Side-chain replacements in a nanobody against an archaeal RelE/ParE toxin

The site considered here, on an archaeal RelE/ParE family toxin from a type II toxin-antitoxin system, poses a problem of mixed chemistry. Aliphatic side chains from a helix and a neighbouring strand lie among lysine, arginine and glutamate, so a binder must cover a greasy surface while accommodating charges of both signs. All structures and binding effects described below are predicted by computation, not measured.

Target sequence: MIFPIDLLRAARKELNKLDRKNAENILNHLAEIKLDPFRPRPGMNIDKVEGNRKPPAYRLRIGRLRIEYLVIEDEGKIVVFRIFMKKRSSDCR

Starting nanobody (VHH) sequence: QVQLVESGGGLVQAGGSLRLSCAASGSTSGIPAMGWYRQAPGKQRELVAAILSSGSIHYADSVKGRFTLSRDNAKNTVYLQMNSLKPEDTAVYYCNVFKRDDYWGQGTQVTVSS

Residues are numbered sequentially along each chain, without an antibody numbering scheme. In the starting model, the binder's CDR3 places F98 among target I5, L27, L30, A31 and K34, while its D101 and D102 form salt bridges with target R12 and K34, respectively. From CDR1, P32 rests on target L27. From CDR2, L52 and H58 meet target E32 and L35, and S53 hydrogen-bonds to target N28. Every replacement is made in the binder, and each trial is compared with the reference, meaning the best design up to that point.

Trial 1 combines A33M in CDR1 with R100V in CDR3, and predicted binding goes up. Binder A33 only grazes target A31, whereas methionine packs against both A31 and K34. Binder V100 keeps the arginine's contact with target L27 but gives up L15 and a hydrogen bond to N16. Binder L52 also gains target L35. Better hydrophobic coverage may outweigh the lost bond, although neither replacement can be credited separately. Both enter the reference.

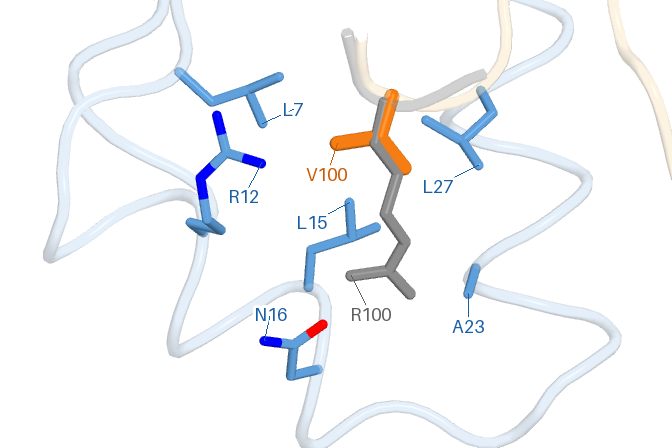
R100V beside target R12, L15, N16 and L27, with the old side chain in gray, the new one in orange and target residues in blue. Dashes in these pictures mark polar contacts in a single prediction; the description keeps to bonds found in a majority of the models.

Trial 2 pairs S53V with F98V. Should the binder carry both, its affinity is expected to fall sharply. No reliable bound arrangement emerges, so new contacts cannot be described. Valine lacks the hydroxyl that binder S53 offers target N28, and it is much smaller than the ring that binder F98 sets among target I5, L30, A31 and K34. The pair is dropped.

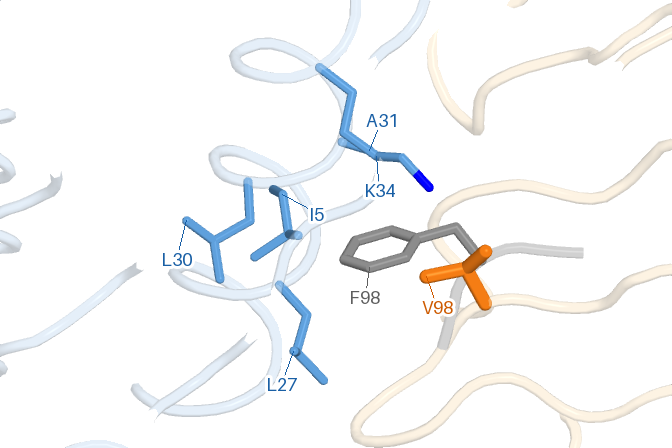
F98V with target I5, L27, L30, A31 and K34.

Trial 3 tests P32T with F98Y. In silico, affinity declines steeply, and again the binder cannot be placed with confidence. Threonine replaces the rigid proline resting on target L27, while tyrosine adds a hydroxyl to a ring in largely nonpolar surroundings. Either could be responsible, and neither is kept.

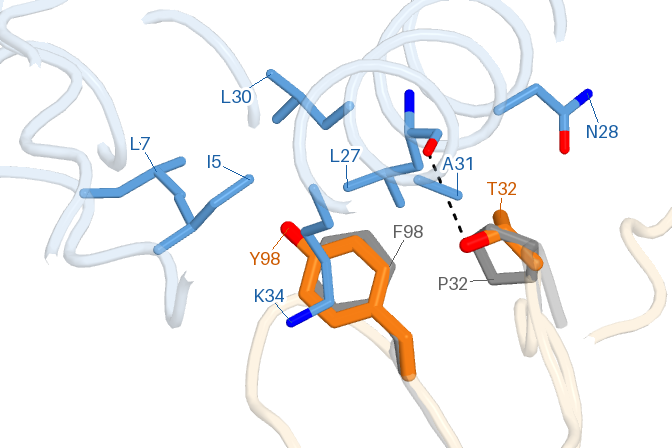
F98Y and P32T near target I5, L27, N28, L30, A31 and K34.

Trial 4 introduces S53I and H58V, both in CDR2. The modelled variant looks like neither a better nor a worse binder than the reference. Binder I53 trades the hydrogen bond to target N28 for packing on the same residue, and binder V58 covers target L35 as histidine did. Both positions appear tolerant, unless their effects cancel. The reference is unchanged.

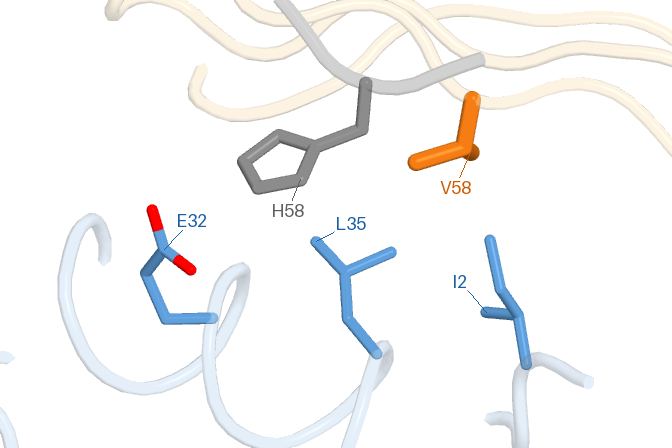
H58V with target I2, E32 and L35.

Trial 5 makes F98I alone, and predicted binding drops a long way. The complex no longer has a dependable pose. Isoleucine is strongly hydrophobic, so greasiness by itself is evidently insufficient: the space among target I5, L30, A31 and K34 seems to need the size and flat shape of the phenyl ring. F98 stays.

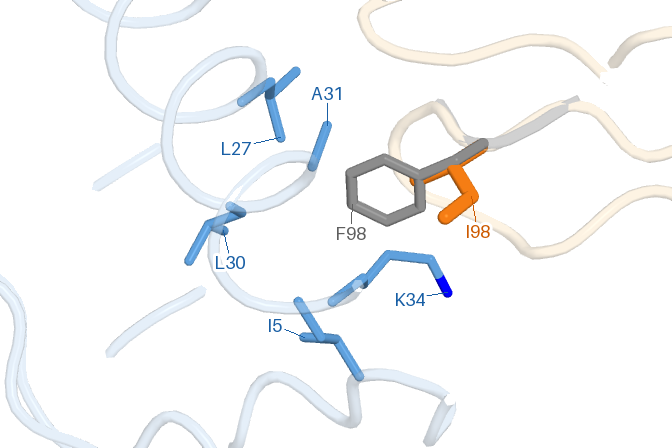
F98I, laid onto the earlier design's pose, with target I5, L27, L30, A31 and K34.

In trial 6, a binder carrying F98L and D102Y is expected to lose much of its affinity. No trustworthy pose is found. The replacements remove both the ring and the carboxylate that pairs with target K34. Their shares cannot be separated, though the result is consistent with leucine being, like isoleucine, a poor substitute for the ring. Both are discarded.

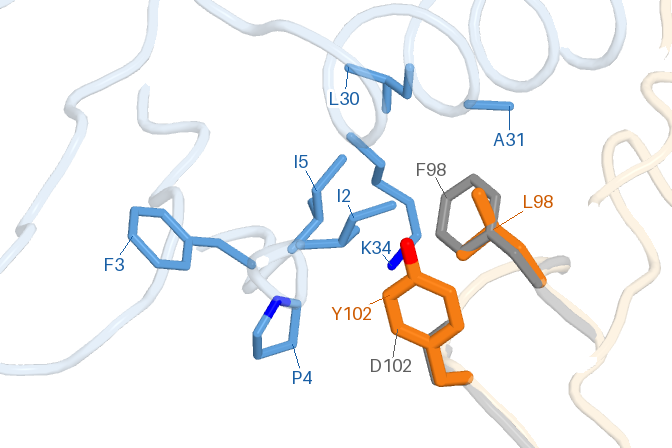
D102Y and F98L, laid onto the earlier design's pose, near target P4, I5, L30, A31 and K34.

Trial 7 makes G30S in CDR1, and computed affinity is on par with the reference. Glycine only brushes target E24, while serine packs against it and adds a hydrogen bond. A bond at the edge of the site may gain little over those that both groups can make with water. The replacement is not carried forward.

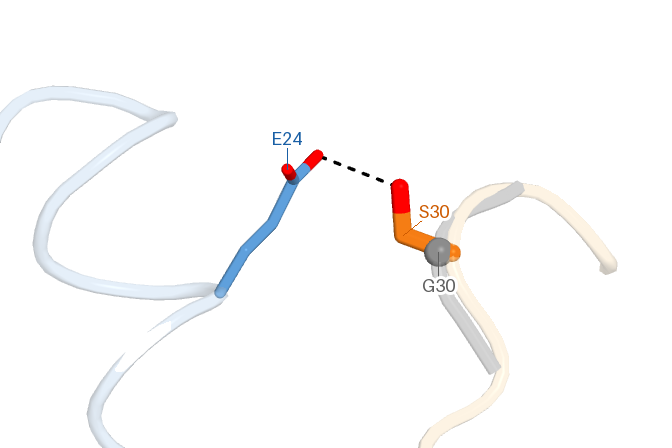
G30S beside target E24.

Trial 8 combines F98H with D102G, and the variant looks like a far worse binder in the prediction. Its placement on the target is uncertain. Histidine keeps a flat ring, but a smaller and more polar one, and glycine cannot form the salt bridge to target K34. Either loss could contribute, and the reference stands.

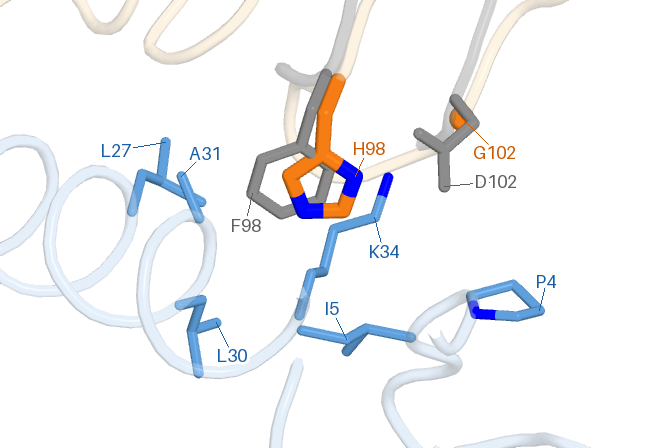
F98H and D102G with target P4, I5, L27, L30, A31 and K34.

With G30W and D102G, in trial 9, predicted binding goes down heavily. Binder W30 spreads over target E24, L27 and N28, but binder G102 has no lasting contact. Elsewhere, binder V100 shifts from target L27 to L15, and binder L52 gains target A31. The lost bridge to target K34 or crowding by tryptophan could explain the decline. Neither replacement is kept.

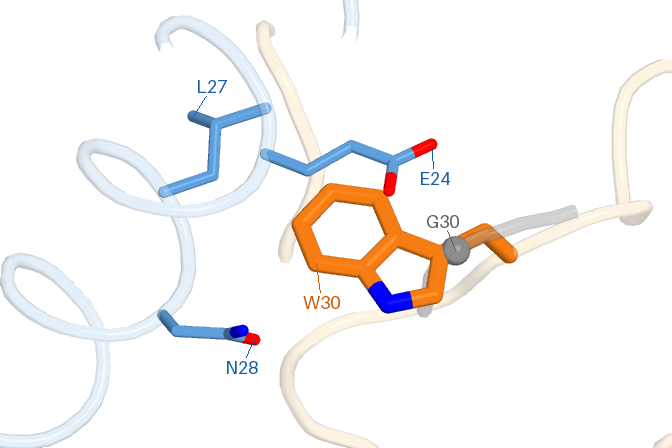
G30W against target E24, L27 and N28.

In trial 10, should the binder carry P32M, its affinity is predicted to fall markedly. Methionine reaches target E24 and N28 as well as the L27 touched by proline, and binder L52 gains target A31. The wider contact does not explain the loss. One possibility is that proline holds CDR1 in a useful shape that a flexible residue cannot maintain. P32 stays.

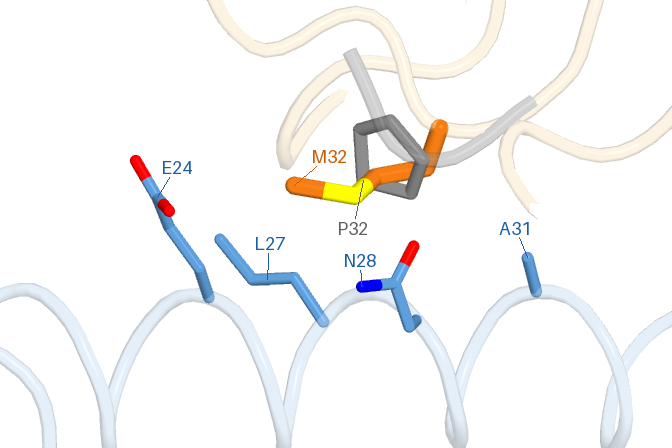
P32M with target E24, L27, N28 and A31.

Trial 11 makes S53L, and in silico affinity matches the reference. Leucine gives up the hydrogen bond to target N28 and hardly reaches that residue, while binder L52 picks up target A31. Together with trial 4, this suggests that the serine's bond is dispensable. With no advantage to leucine, serine is retained.

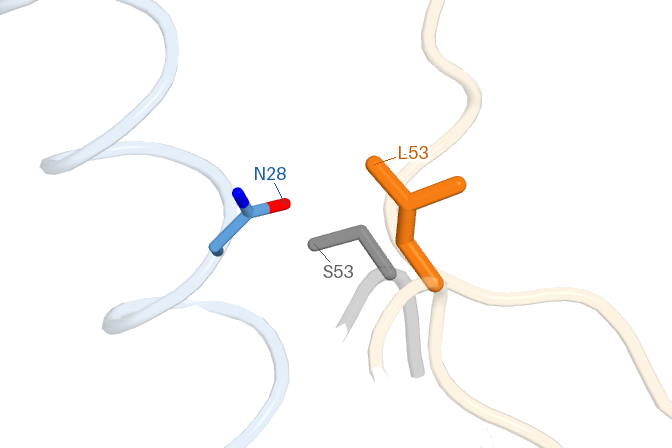
S53L beside target N28.

Trial 12 makes L52F in CDR2, and the modelled variant looks like a better binder than the reference. Leucine packs on target E32 and L35, and phenylalanine extends this to A31. Binder M33, meanwhile, exchanges target A31 for I2. The broad nonpolar ring probably covers this stretch of helix more completely. F52 joins the reference.

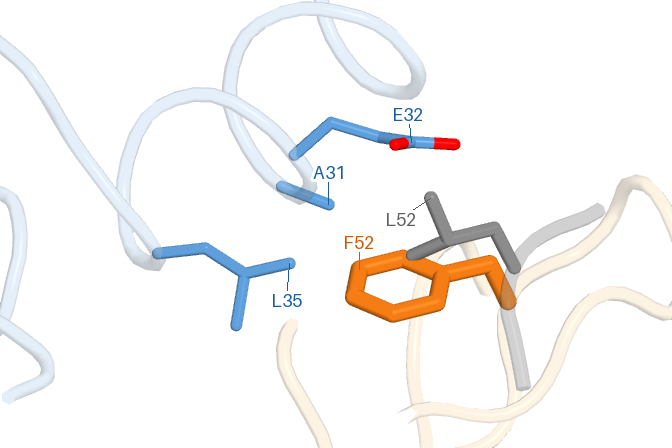
L52F against target A31, E32 and L35.

Trial 13 makes V100G in CDR3, and predicted binding goes up. Valine packs on target L27, whereas glycine only skims target L7, R12 and L27. The contacts therefore do not account for the gain. Removing the side chain may relieve crowding or allow the loop a more comfortable backbone conformation. G100 is carried forward.

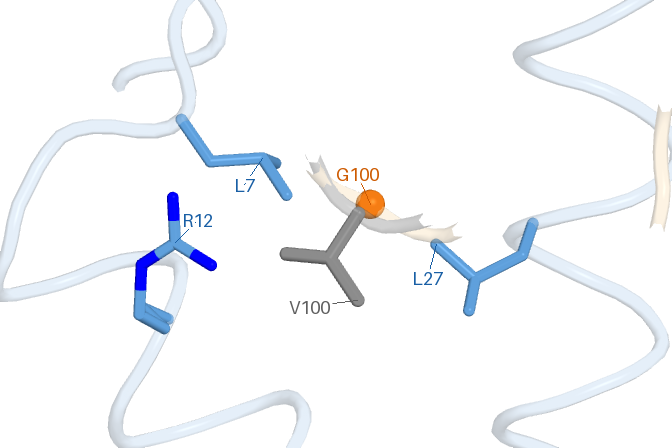
V100G near target L7, R12 and L27.

In trial 14, a binder carrying D102E is expected to have lower affinity than the reference. The longer acid keeps the salt bridge to target K34, packs on P4 and hydrogen-bonds to the backbone of I5. Binder F98 gains target L27 but loses K34, and binder M33 loses target I2. These disturbances may offset the new contacts, so the reference keeps aspartate.

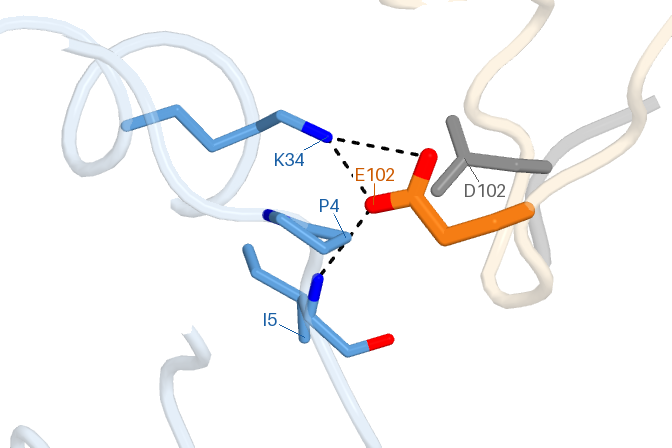
D102E with target P4, I5 and K34.

Trial 15 combines N96H with D102E, and computed affinity improves over the reference. Binder E102 engages target P4, I5 and K34 as in trial 14, and binder F98 again gains target L27, but this time F98 and M33 lose nothing. Neither asparagine nor histidine at binder position 96 touches the target consistently. Histidine is the only difference from trial 14, so it presumably acts indirectly, perhaps by supporting CDR3. It is not tested without glutamate, and both enter the reference.

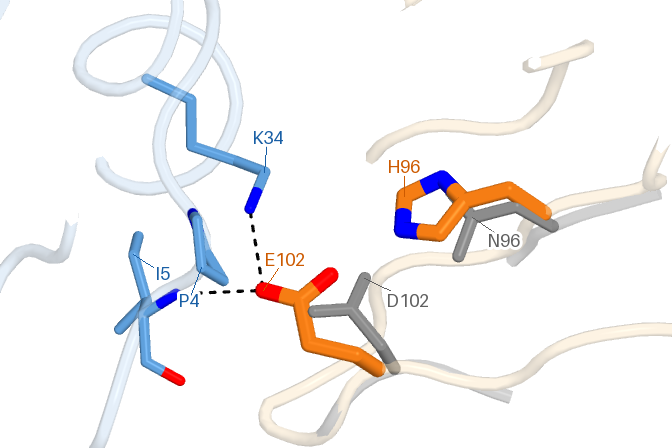
D102E and N96H, shown with target P4, I5 and K34.

Trial 16 makes G30D, and the variant looks, by prediction, about as good a binder as the reference. Glycine now lightly touches target N28, while aspartate packs on target E24 and brings two negative charges close together. Water may screen the repulsion at this peripheral position, which would also fit the indifference to serine. Glycine stays.

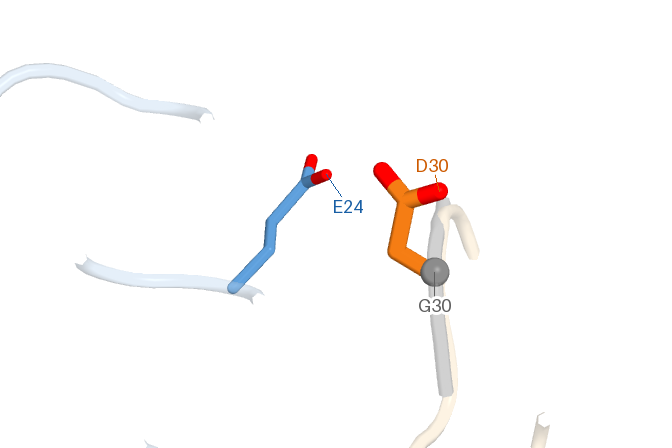
G30D beside target E24.

Trial 17 reverses a charge with E102R, and predicted binding goes down. Arginine still packs on target P4 and finds a new salt bridge with D6, but the bridge to K34 and the bond to the I5 backbone disappear. Binder F98 also loses target L27. The new ion pair apparently does not repay these losses, and E102 is retained.

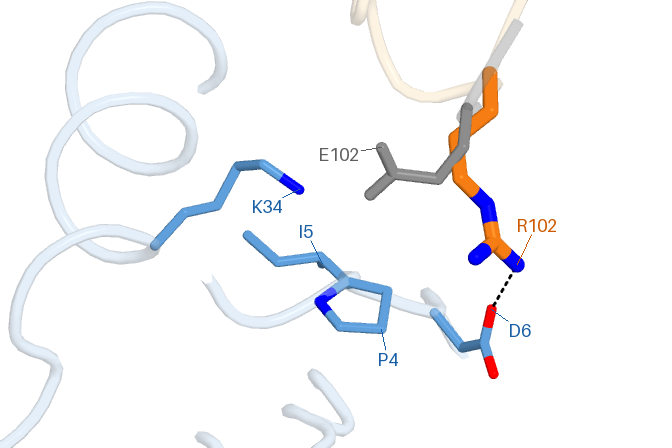
E102R with target P4, I5, D6 and K34.

In trial 18, should the binder carry F98A and E102F, its modelled affinity falls far below the reference. No convincing pose remains. Alanine would leave the ring's space largely empty, and phenylalanine at binder position 102 cannot reproduce the polar contacts to target I5 and K34. The two effects are not separated, and the pair is dropped.

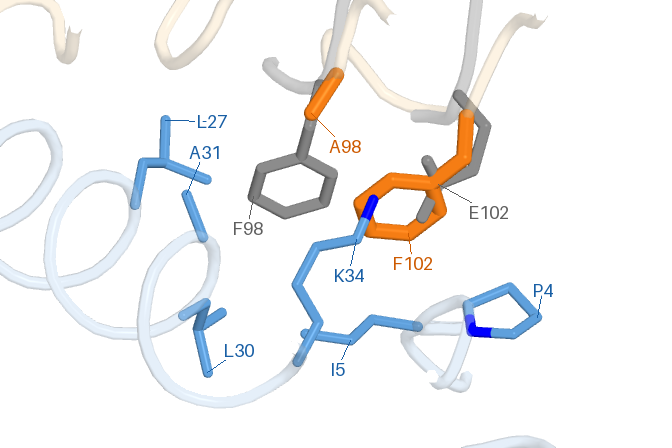
F98A and E102F among target P4, I5, L27, L30, A31 and K34.

Trial 19 makes F52Y, and in silico affinity declines relative to the reference. Tyrosine covers the same target residues, A31, E32 and L35, while binder F98 loses its contact with target K34. The hydroxyl may be costly to accommodate or may shift the binder slightly, though the contacts do not settle this. F52 stays.

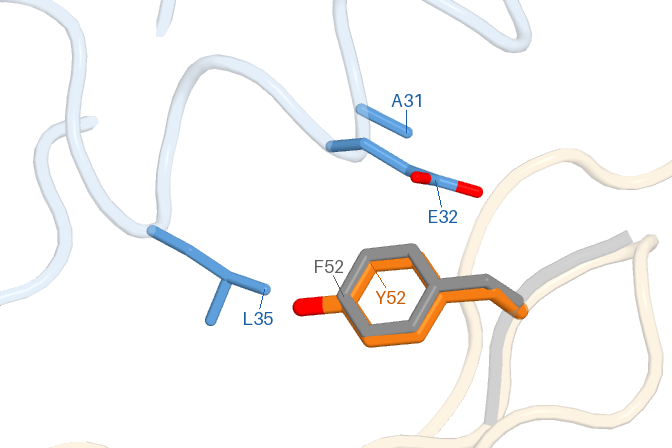
F52Y against target A31, E32 and L35.

The best design overall is the one from trial 15, carrying A33M, L52F, N96H, R100G and D102E relative to the start. It is predicted to bind far better than the starting nanobody, and its interface is modelled with confidence.

Final sequence: QVQLVESGGGLVQAGGSLRLSCAASGSTSGIPMMGWYRQAPGKQRELVAAIFSSGSIHYADSVKGRFTLSRDNAKNTVYLQMNSLKPEDTAVYYCHVFKGDEYWGQGTQVTVSS

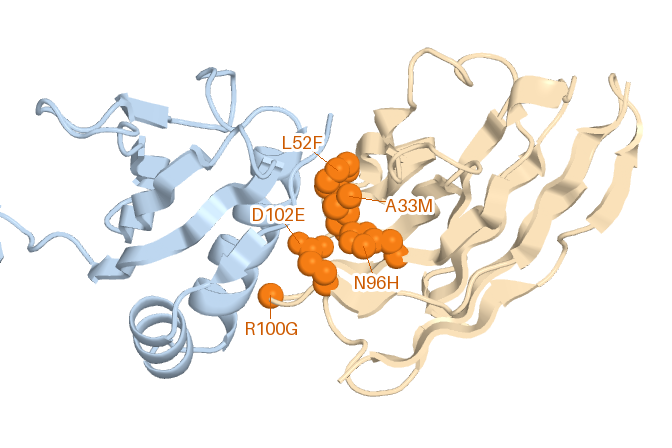
The whole final complex, with the target in pale blue, the binder in pale orange and side chains that differ from the start as orange spheres.

The predictions favor, above all, phenylalanine at binder position 98, seated among target I5, L27, L30, A31 and K34. Every variant lacking it loses a reliable pose, although only isoleucine is tested alone. They also favor a second phenylalanine at binder position 52, over target A31, E32 and L35, in preference to leucine or tyrosine. Proline is preferred at binder position 32, against target L27, and glycine at position 100. Binder M33, resting on target K34, accompanies a gain but is never isolated.

Around this nonpolar centre, the predictions favor an acid at binder position 102 facing target K34, with glutamate preferred only alongside binder H96. Binder D101 pairs with target R12 in both the starting and final models, but its importance is untested. Binder positions 30, 53 and 58 tolerate some variation without predicted gain. The changes to avoid are replacing F98, putting methionine in place of P32, adding a hydroxyl to F52, and removing or reversing the charge at position 102. Additional contacts alone are a poor guide to predicted affinity at this site.